Minibinder variants against the lysozyme inhibitor LprI-like N-terminal domain-containing protein

Target sequence: MKSWLLVLALASLGAHAAEDGPTPCDNVDDSKASLACSAYNKKTAESELKDAYKDLLDRAKSNFSGEPAKQAKMKDLITAAQAQWEKTRDSDCTIETFEAKPGTPEFTTAQDDCIAQKSDERSEYLQTLANPGDEGDVPEQ

Starting binder: MAKKKEKPIPEEEFQRLKAFMDRVFAEMDAELKAMKEALEASGGKDERLKNAYLRLGRIKRKLKYQWNRFKLMWLEA

Predicted starting complex, target first:
């Protein structure tokens, strides 16, 4: 009992929210550091979104245990919604960075920041879906 | 009047704000560390704590992003 819990605890906390040491975002004093921080935030937010998406699929499967038709439909809906969201994110970030000149570090920073923010928003939303019934204890946003 | 590039706040006020932000981030880091340790102790099975931990981490990332943008604007002015 205790030994498997220790293994799961180590595995479940890999690259998530709290950082293990310095990051490119710890001291941003110029445009070069800003670019590096934005790239790091994009990578981190996309990794967390991938995990939130996987966790949602797992919850949907668990919620409809013994109901394979509902499991399949939920999987299809979630997968389609995510694919459509990715296209919307890309379009929205193109709009939000319209005034930045393509091919410049300012454009890349703005794109990466936009993608990071949209990905974090999507992660928070996905975490509200297909939860058991106790989610009502969390204050509304 | 002016399109003149000026510091958005005086240096004394910037240094006070920086000291405040450094304290806020230190407090957030301490809380995130405590949550991570509690999650490890629970074997990662406390879903409410896990979600709160991830949410606080996203709040910190968002706040640090805004602070770094302001800090860069102040330094470059």
């Amino acid at each position: 009992m205790k030994s498997w819990l220790l293994v799961l605890a180590l595995a479940s906390l890999g690259a998530h929210a709290a950082e293990d040491g310095p990051t490119p975002c710890d001291n941003v004093d110029d445009s070069k550091a800003s670019l590096a921080c934005s790239a790091y935030n994009k990578k981190t937010a996309e990794s967390e979104l991938k995990d939130a998406y996987k966790d949602l699929l797992d919850r949907a499967k668990s919620n409809f245990s013994g109901e394979p038709a509902k499991q399949a439909k939920m999987k299809d809906l979630i997968t389609a919604a995510q694919a459509q969201w990715e296209k919307t994110r890309d379009s929205d970030c193109t709009i939000e960075t319209f005034e930045a000149k393509p091919g410049t570090p300012e454009f890349t920073t703005a794109q990466d920041d936009c993608i990071a923010q949209k990905s974090d928003e999507r992660s928070e939303y996905l975490q509200t879906l297909a939860n058991p019934g106790d989610e009502g204890d969390v204050p509304e946003q | 009047m002016a399109k003149k590039k000026e510091k958005p706040i005086p240096e004394e006020e910037f240094q006070r704000l920086k000291a405040f932000m450094d304290r806020v981030f230190a407090e957030m880091d301490a809380e995130l560390k405590a949550m991570k340790e509690a999650l490890e102790a629970s074997g990662g099975k406390d879903e409410r704590l896990k979600n709160a931990y991830l949410r606080l981490g996203r709040i910190k990332r968002k706040l640090k992003y805004q602070w770094n943008r302001f800090k860069l604007m102040w330094l470059e002015a």

All structures and binding outcomes here were predicted by computation, and none was measured.

Step 1 was Lys36→His in the binder's first helix, where the lysine formed a salt bridge with target Asp20. The ranking hardly moved, and the start remained the running best. The binder shifted and histidine only grazed target His16, suggesting that the bridge was dispensable.

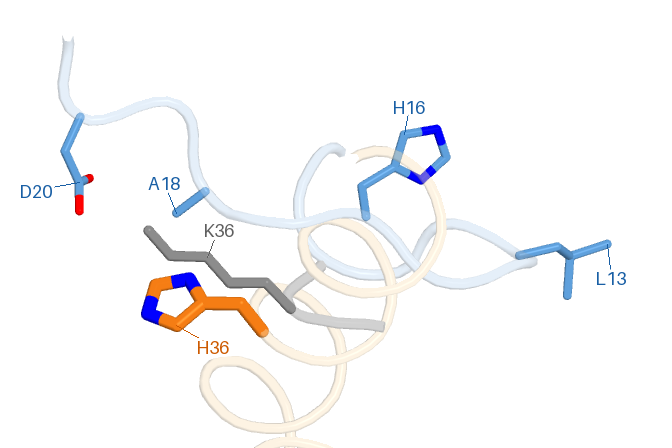
Lys36→His near target His16 and Asp20, with the old side chain gray, the new one orange and target residues blue. Dashes in these pictures mark polar contacts in a single prediction; the text counts only contacts that most of the models share.

Step 2, Glu40→Phe + Leu72→Phe, changed a first-helix contact with target Leu13 and a second-helix contact with target Asp30. The pair ranked worse. The binder could not be placed reliably, so no contacts explained the loss.

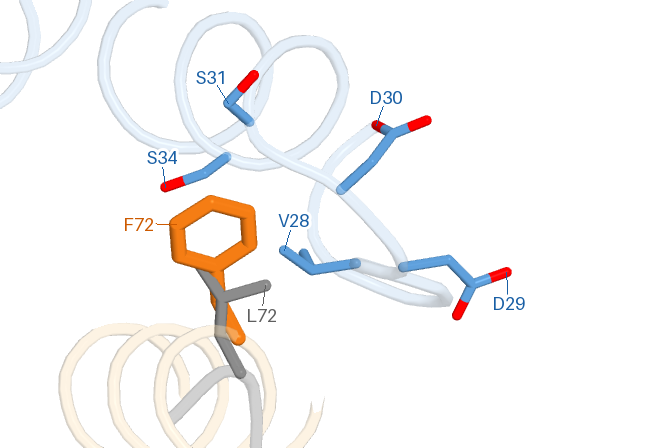
Leu72→Phe near target Asp29, Asp30 and Ser34.

Step 3 made Tyr53→Phe + Leu72→Pro in the second helix. The tyrosine touched target Ala17 and hydrogen-bonded to the Ala18 backbone, while the leucine met target Asp30. Binding was predicted to weaken. Phenylalanine, lacking the hydroxyl, kept only Ala17, and proline just brushed target Ser34. Either the lost bond or proline's strain on the helix could have been responsible.

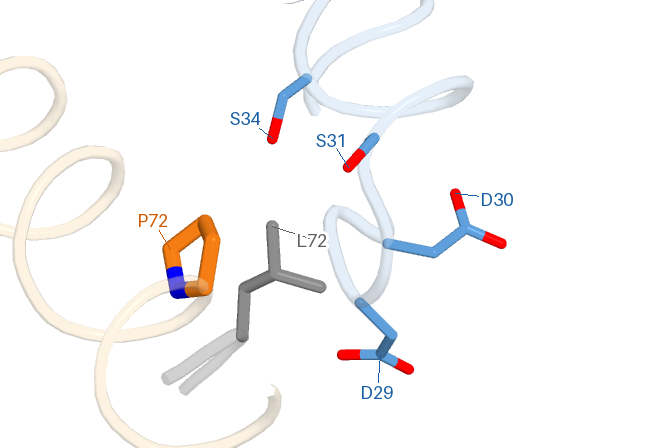
Leu72→Pro near target Asp30 and Ser34.

Step 4 was Leu54→Ile + Arg61→Val. The leucine touched target His16, and the arginine, midway along the second helix, lay against target Asn41 and formed salt bridges with Glu48 and Asp120. The variant ranked far worse. No dependable pose emerged, but losing a positive charge between two carboxylates was a plausible cause, with isoleucine's share unknown.

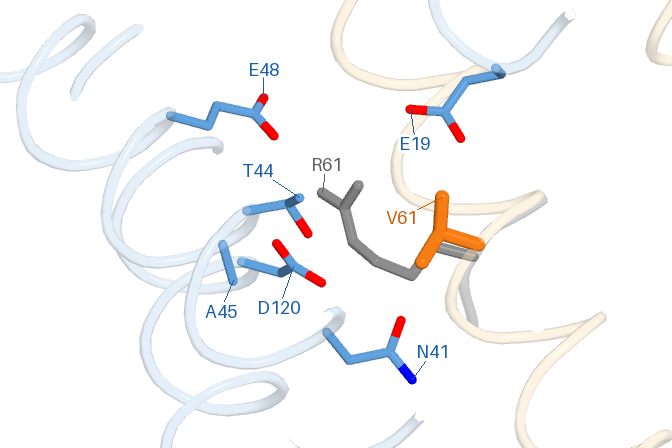
Arg61→Val among target Asn41, Glu48 and Asp120.

Step 5, Leu54→Phe, changed only the leucine beside target His16. It was predicted to boost binding greatly and became the running best. In a shifted pose, the ring rested on target Glu48, and binder Arg61 moved from target Asn41 to Thr44. The larger side chain may have seated the binder better against the target's helices.

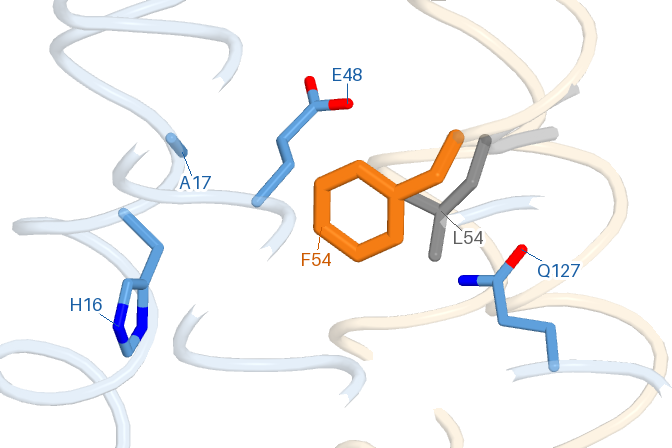
Leu54→Phe with target His16, Glu48 and Gln127.

Step 6 combined Glu47→Tyr + Lys64→Gln in the second helix. The glutamate had paired with target Arg59, and the lysine with target Asp26 while touching Cys25. This ranked better, and both mutations were carried forward. Tyrosine found no steady partner, whereas glutamine hydrogen-bonded to the backbone of target Cys25. That bond may have helped offset the lost salt bridges, though neither mutation was tested alone.

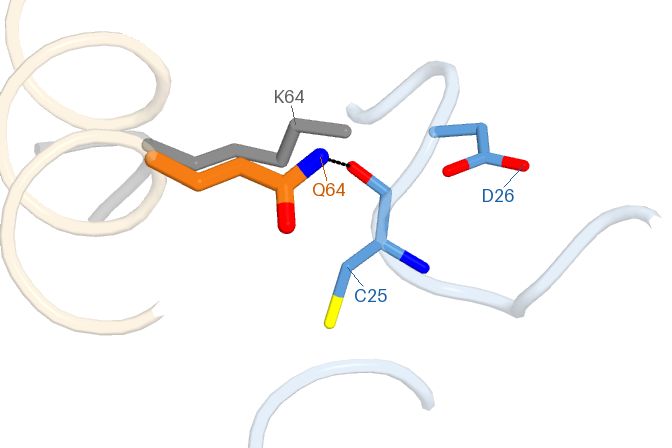
Lys64→Gln beside target Cys25 and Asp26.

Step 7, Arg58→Asn, shortened a side chain that lay along target Asp120 and Ser123, bridged to Glu124 and hydrogen-bonded to Gln127. The result was expected to be a weaker binder. Asparagine kept Asp120 and hydrogen-bonded to Glu124, but the pose moved and binder Gln64 lost its backbone bond. The new arrangement apparently did not repay what was lost.

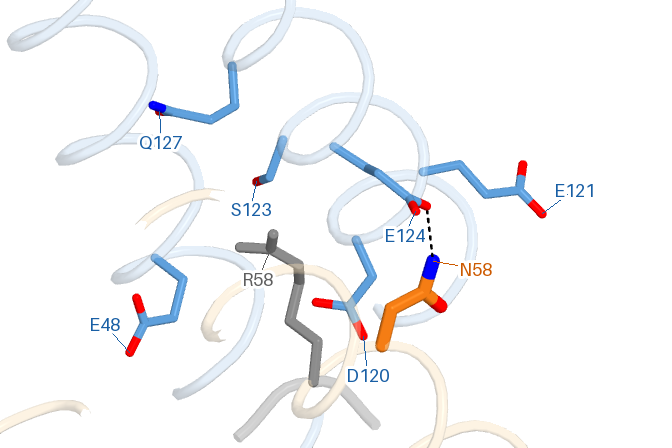
Arg58→Asn facing target Asp120, Glu124 and Gln127.

Step 8 was Glu40→Asp + Asn51→Asp. The glutamate by then had no stable contact, and the asparagine hydrogen-bonded to target Gln127. Predicted binding diminished. Position 40 stayed free and the hydrogen bond survived, but binder Arg55 lost its salt bridge to target Glu124. Added negative charge may have suited this acidic surface poorly.

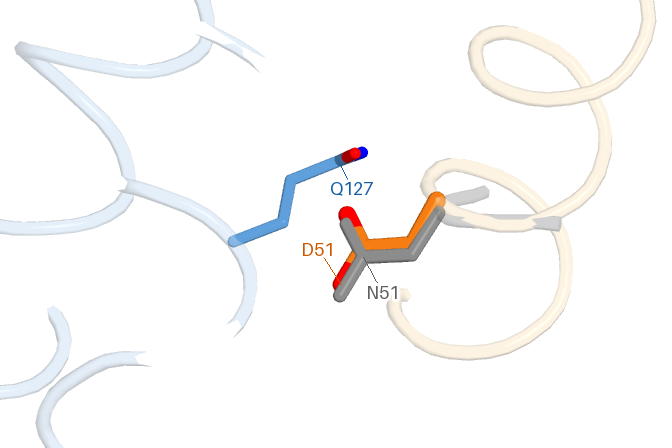
Asn51→Asp beside target Gln127.

Step 9, Phe54→Leu + Arg58→Ala, removed the ring on target Glu48 and the arginine spanning target Asp120 to Gln127. It ranked better and became the running best. The binder resettled with leucine on target Ser123 and Gln127 and alanine on Asp120. Binder Tyr53 gained a hydrogen bond to target Glu48, which binder Arg61 released, and binder Tyr47 reached target Pro132. Since leucine had been the poorer choice alongside Arg58, the gain probably depended on the combination and its new pose.

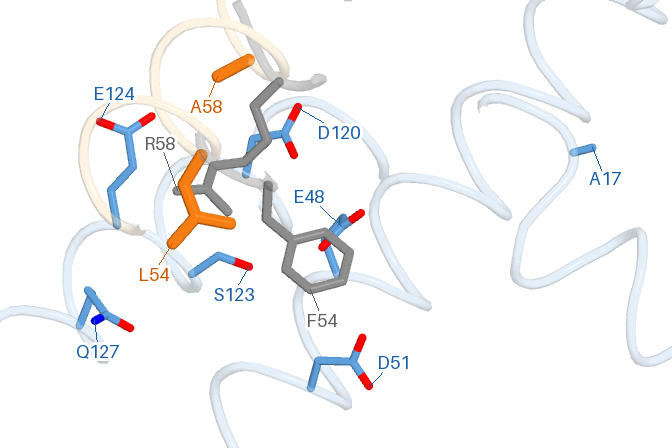
Phe54→Leu + Arg58→Ala with target Glu48, Asp120, Ser123 and Gln127.

Step 10, Tyr65→Ser, replaced a second-helix ring lying against target Thr109 and Asp113. Predicted binding was essentially unchanged, and the tyrosine stayed. Serine hydrogen-bonded to Asp113, perhaps compensating for its smaller surface.

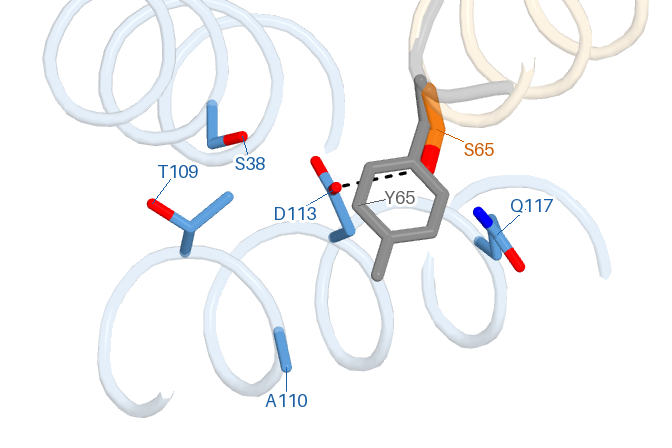
Tyr65→Ser near target Thr109 and Asp113.

Step 11 tried Tyr65→Arg at the same contact with target Thr109 and Asp113. It ranked level with the running best and was not kept. Arginine lay against target Asp113 and Gln117, and binder Arg69 gained a salt bridge to Asp113. The site seemed to tolerate quite different polar groups.

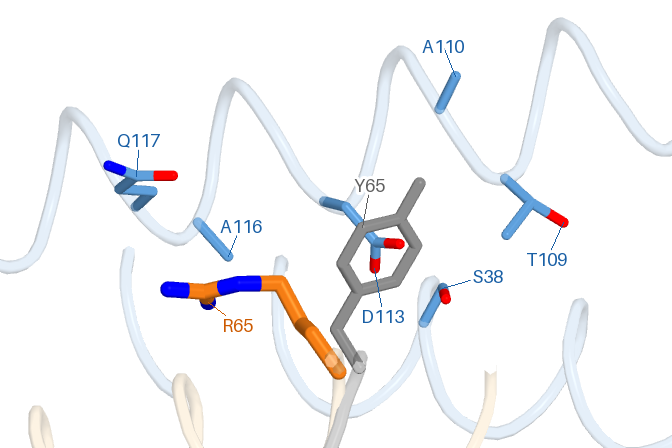
Tyr65→Arg near target Thr109, Asp113 and Gln117.

Step 12 was Arg55→Lys + Ala58→Met, where the arginine only skimmed target Glu124 and the alanine touched target Asp120. By the model, the variant was about as likely to bind, and the running best stood. Lysine formed a salt bridge with Glu124, and methionine spread across target Asp120, Glu121 and Glu124. The cost of ordering flexible side chains may have cancelled these gains.

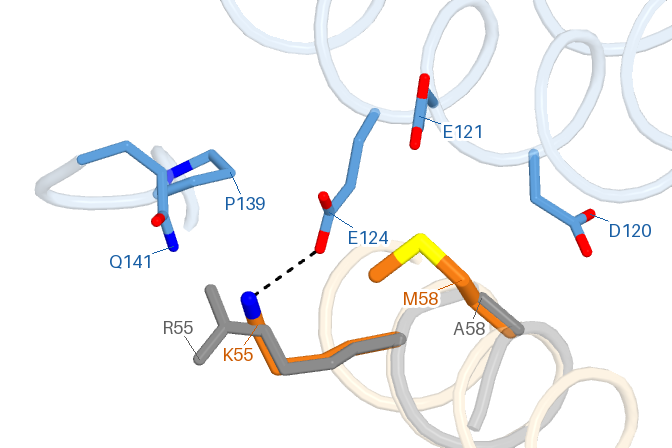
Arg55→Lys + Ala58→Met facing target Asp120, Glu121 and Glu124.

Step 13 made Arg48→Glu + Arg61→Pro. Binder Arg48 had marginal contact with target Asp137, while Arg61 rested on target Asn41 and Ala45 and paired with Asp120. Binding was predicted to weaken sharply. Glutamate scarcely reached target Pro139, proline kept only Asn41, and binder Tyr47 and Tyr53 lost contacts as the pose moved. The missing salt bridge and a mid-helix proline were likely causes, although the charge reversal could have contributed.

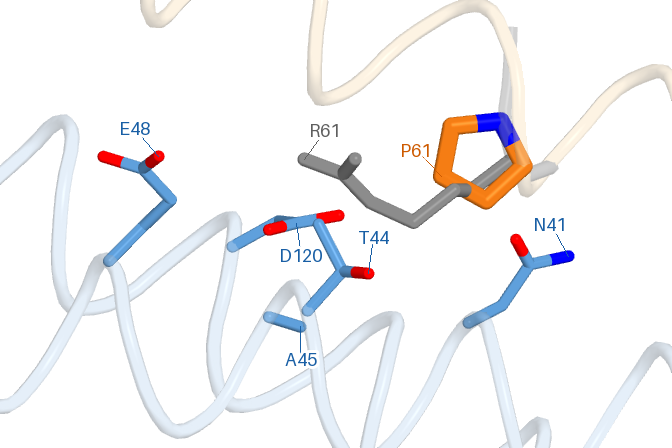
Arg61→Pro among target Asn41, Ala45 and Asp120.

Step 14, Asn68→Asp + Leu75→Tyr, altered residues late in the second helix that touched target loop residues Val28 and Asp29, respectively. The ranking was about the same, and neither mutation was retained. Each new side chain kept its predecessor's partner, suggesting some latitude along this loop.

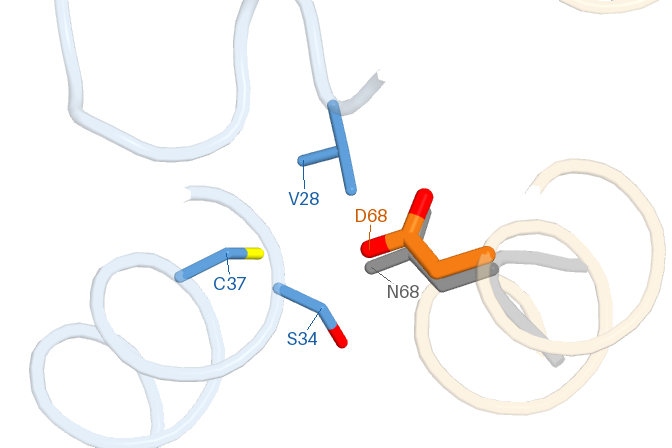
Asn68→Asp near target Val28, Ser34 and Cys37.

Step 15, Ala58→Tyr, enlarged the small side chain on target Asp120. Expected binding held steady, so alanine remained. Tyrosine added contact with target Gln117 and a hydrogen bond to Glu121. As with methionine, there seemed to be room for bulk but little reward for it.

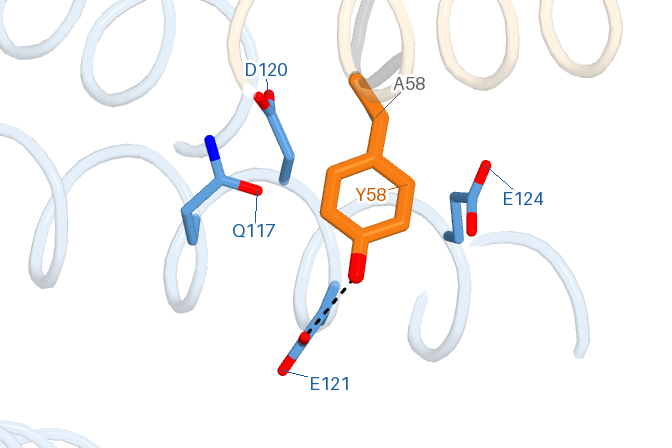
Ala58→Tyr facing target Gln117, Asp120 and Glu121.

Step 16 was Asn68→Leu + Leu72→Lys, at the contacts with target Val28 and Asp30. By the model, this variant was far less likely to bind. The pose shifted, and the new leucine touched target Val28 and Cys37, but lysine held no lasting contact despite the acidic loop. Losing Leu72's packing may have mattered, though the two mutations were not separated.

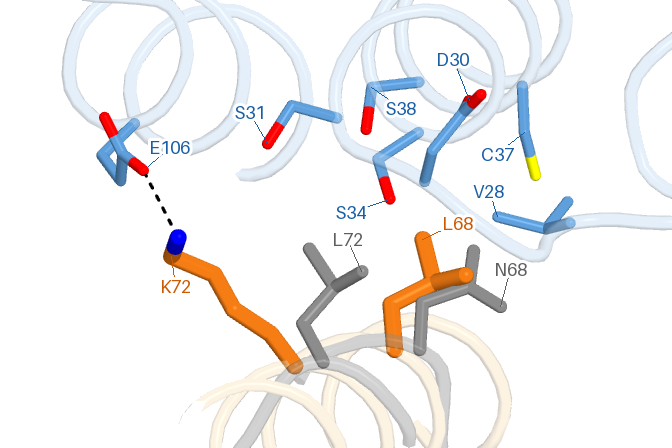
Asn68→Leu + Leu72→Lys near target Val28, Asp30 and Cys37.

The best design overall came from step 9. It carried Glu47→Tyr + Arg58→Ala + Lys64→Gln, with position 54 back at leucine, and ranked far better than the start, with a confidently predicted interface.

Final binder: MAKKKEKPIPEEEFQRLKAFMDRVFAEMDAELKAMKEALEASGGKDYRLKNAYLRLGAIKRKLQYQWNRFKLMWLEA

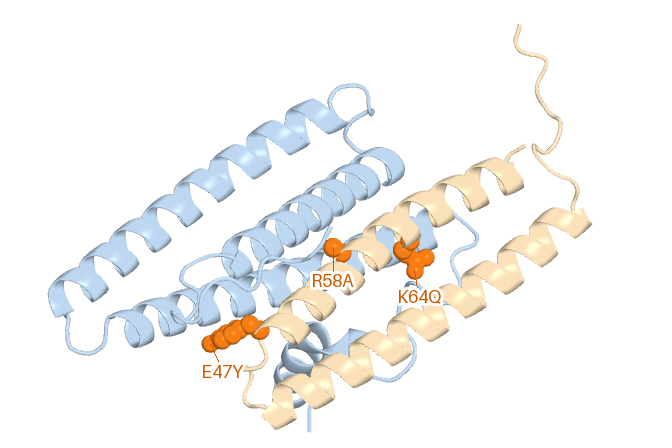
The final complex, with the target pale blue, the binder pale orange and side chains that differ from the start as orange spheres.

The predictions favored a binder that laid its second helix across the target's acidic helices and adjoining loop. At the center they favored a long, positive side chain, Arg61, paired with target Asp120. Both variants that replaced it ranked far worse, though each carried another mutation. Binder Lys33 and Lys50 added salt bridges to target Asp20 and Asp55.

Around that center, the preferred binder had Tyr47 on target Arg59 and Pro132, Tyr53 hydrogen-bonded to target Glu48, and neutral Gln64 against target Cys25 and Cys37. Positions 54 and 58 appeared best chosen together, with nonpolar leucine and small alanine sufficient. Leucine was favored at 72, on target Asp30, as every paired change involving it lost ground. Positions 36, 65 and 75 tolerated the substitutions tried, and extra bulk at 58 brought no clear benefit. The predictions argued against proline in the second helix, against giving up Arg61 or Leu72 and, more tentatively, against added negative charge near target Glu124 and Gln127.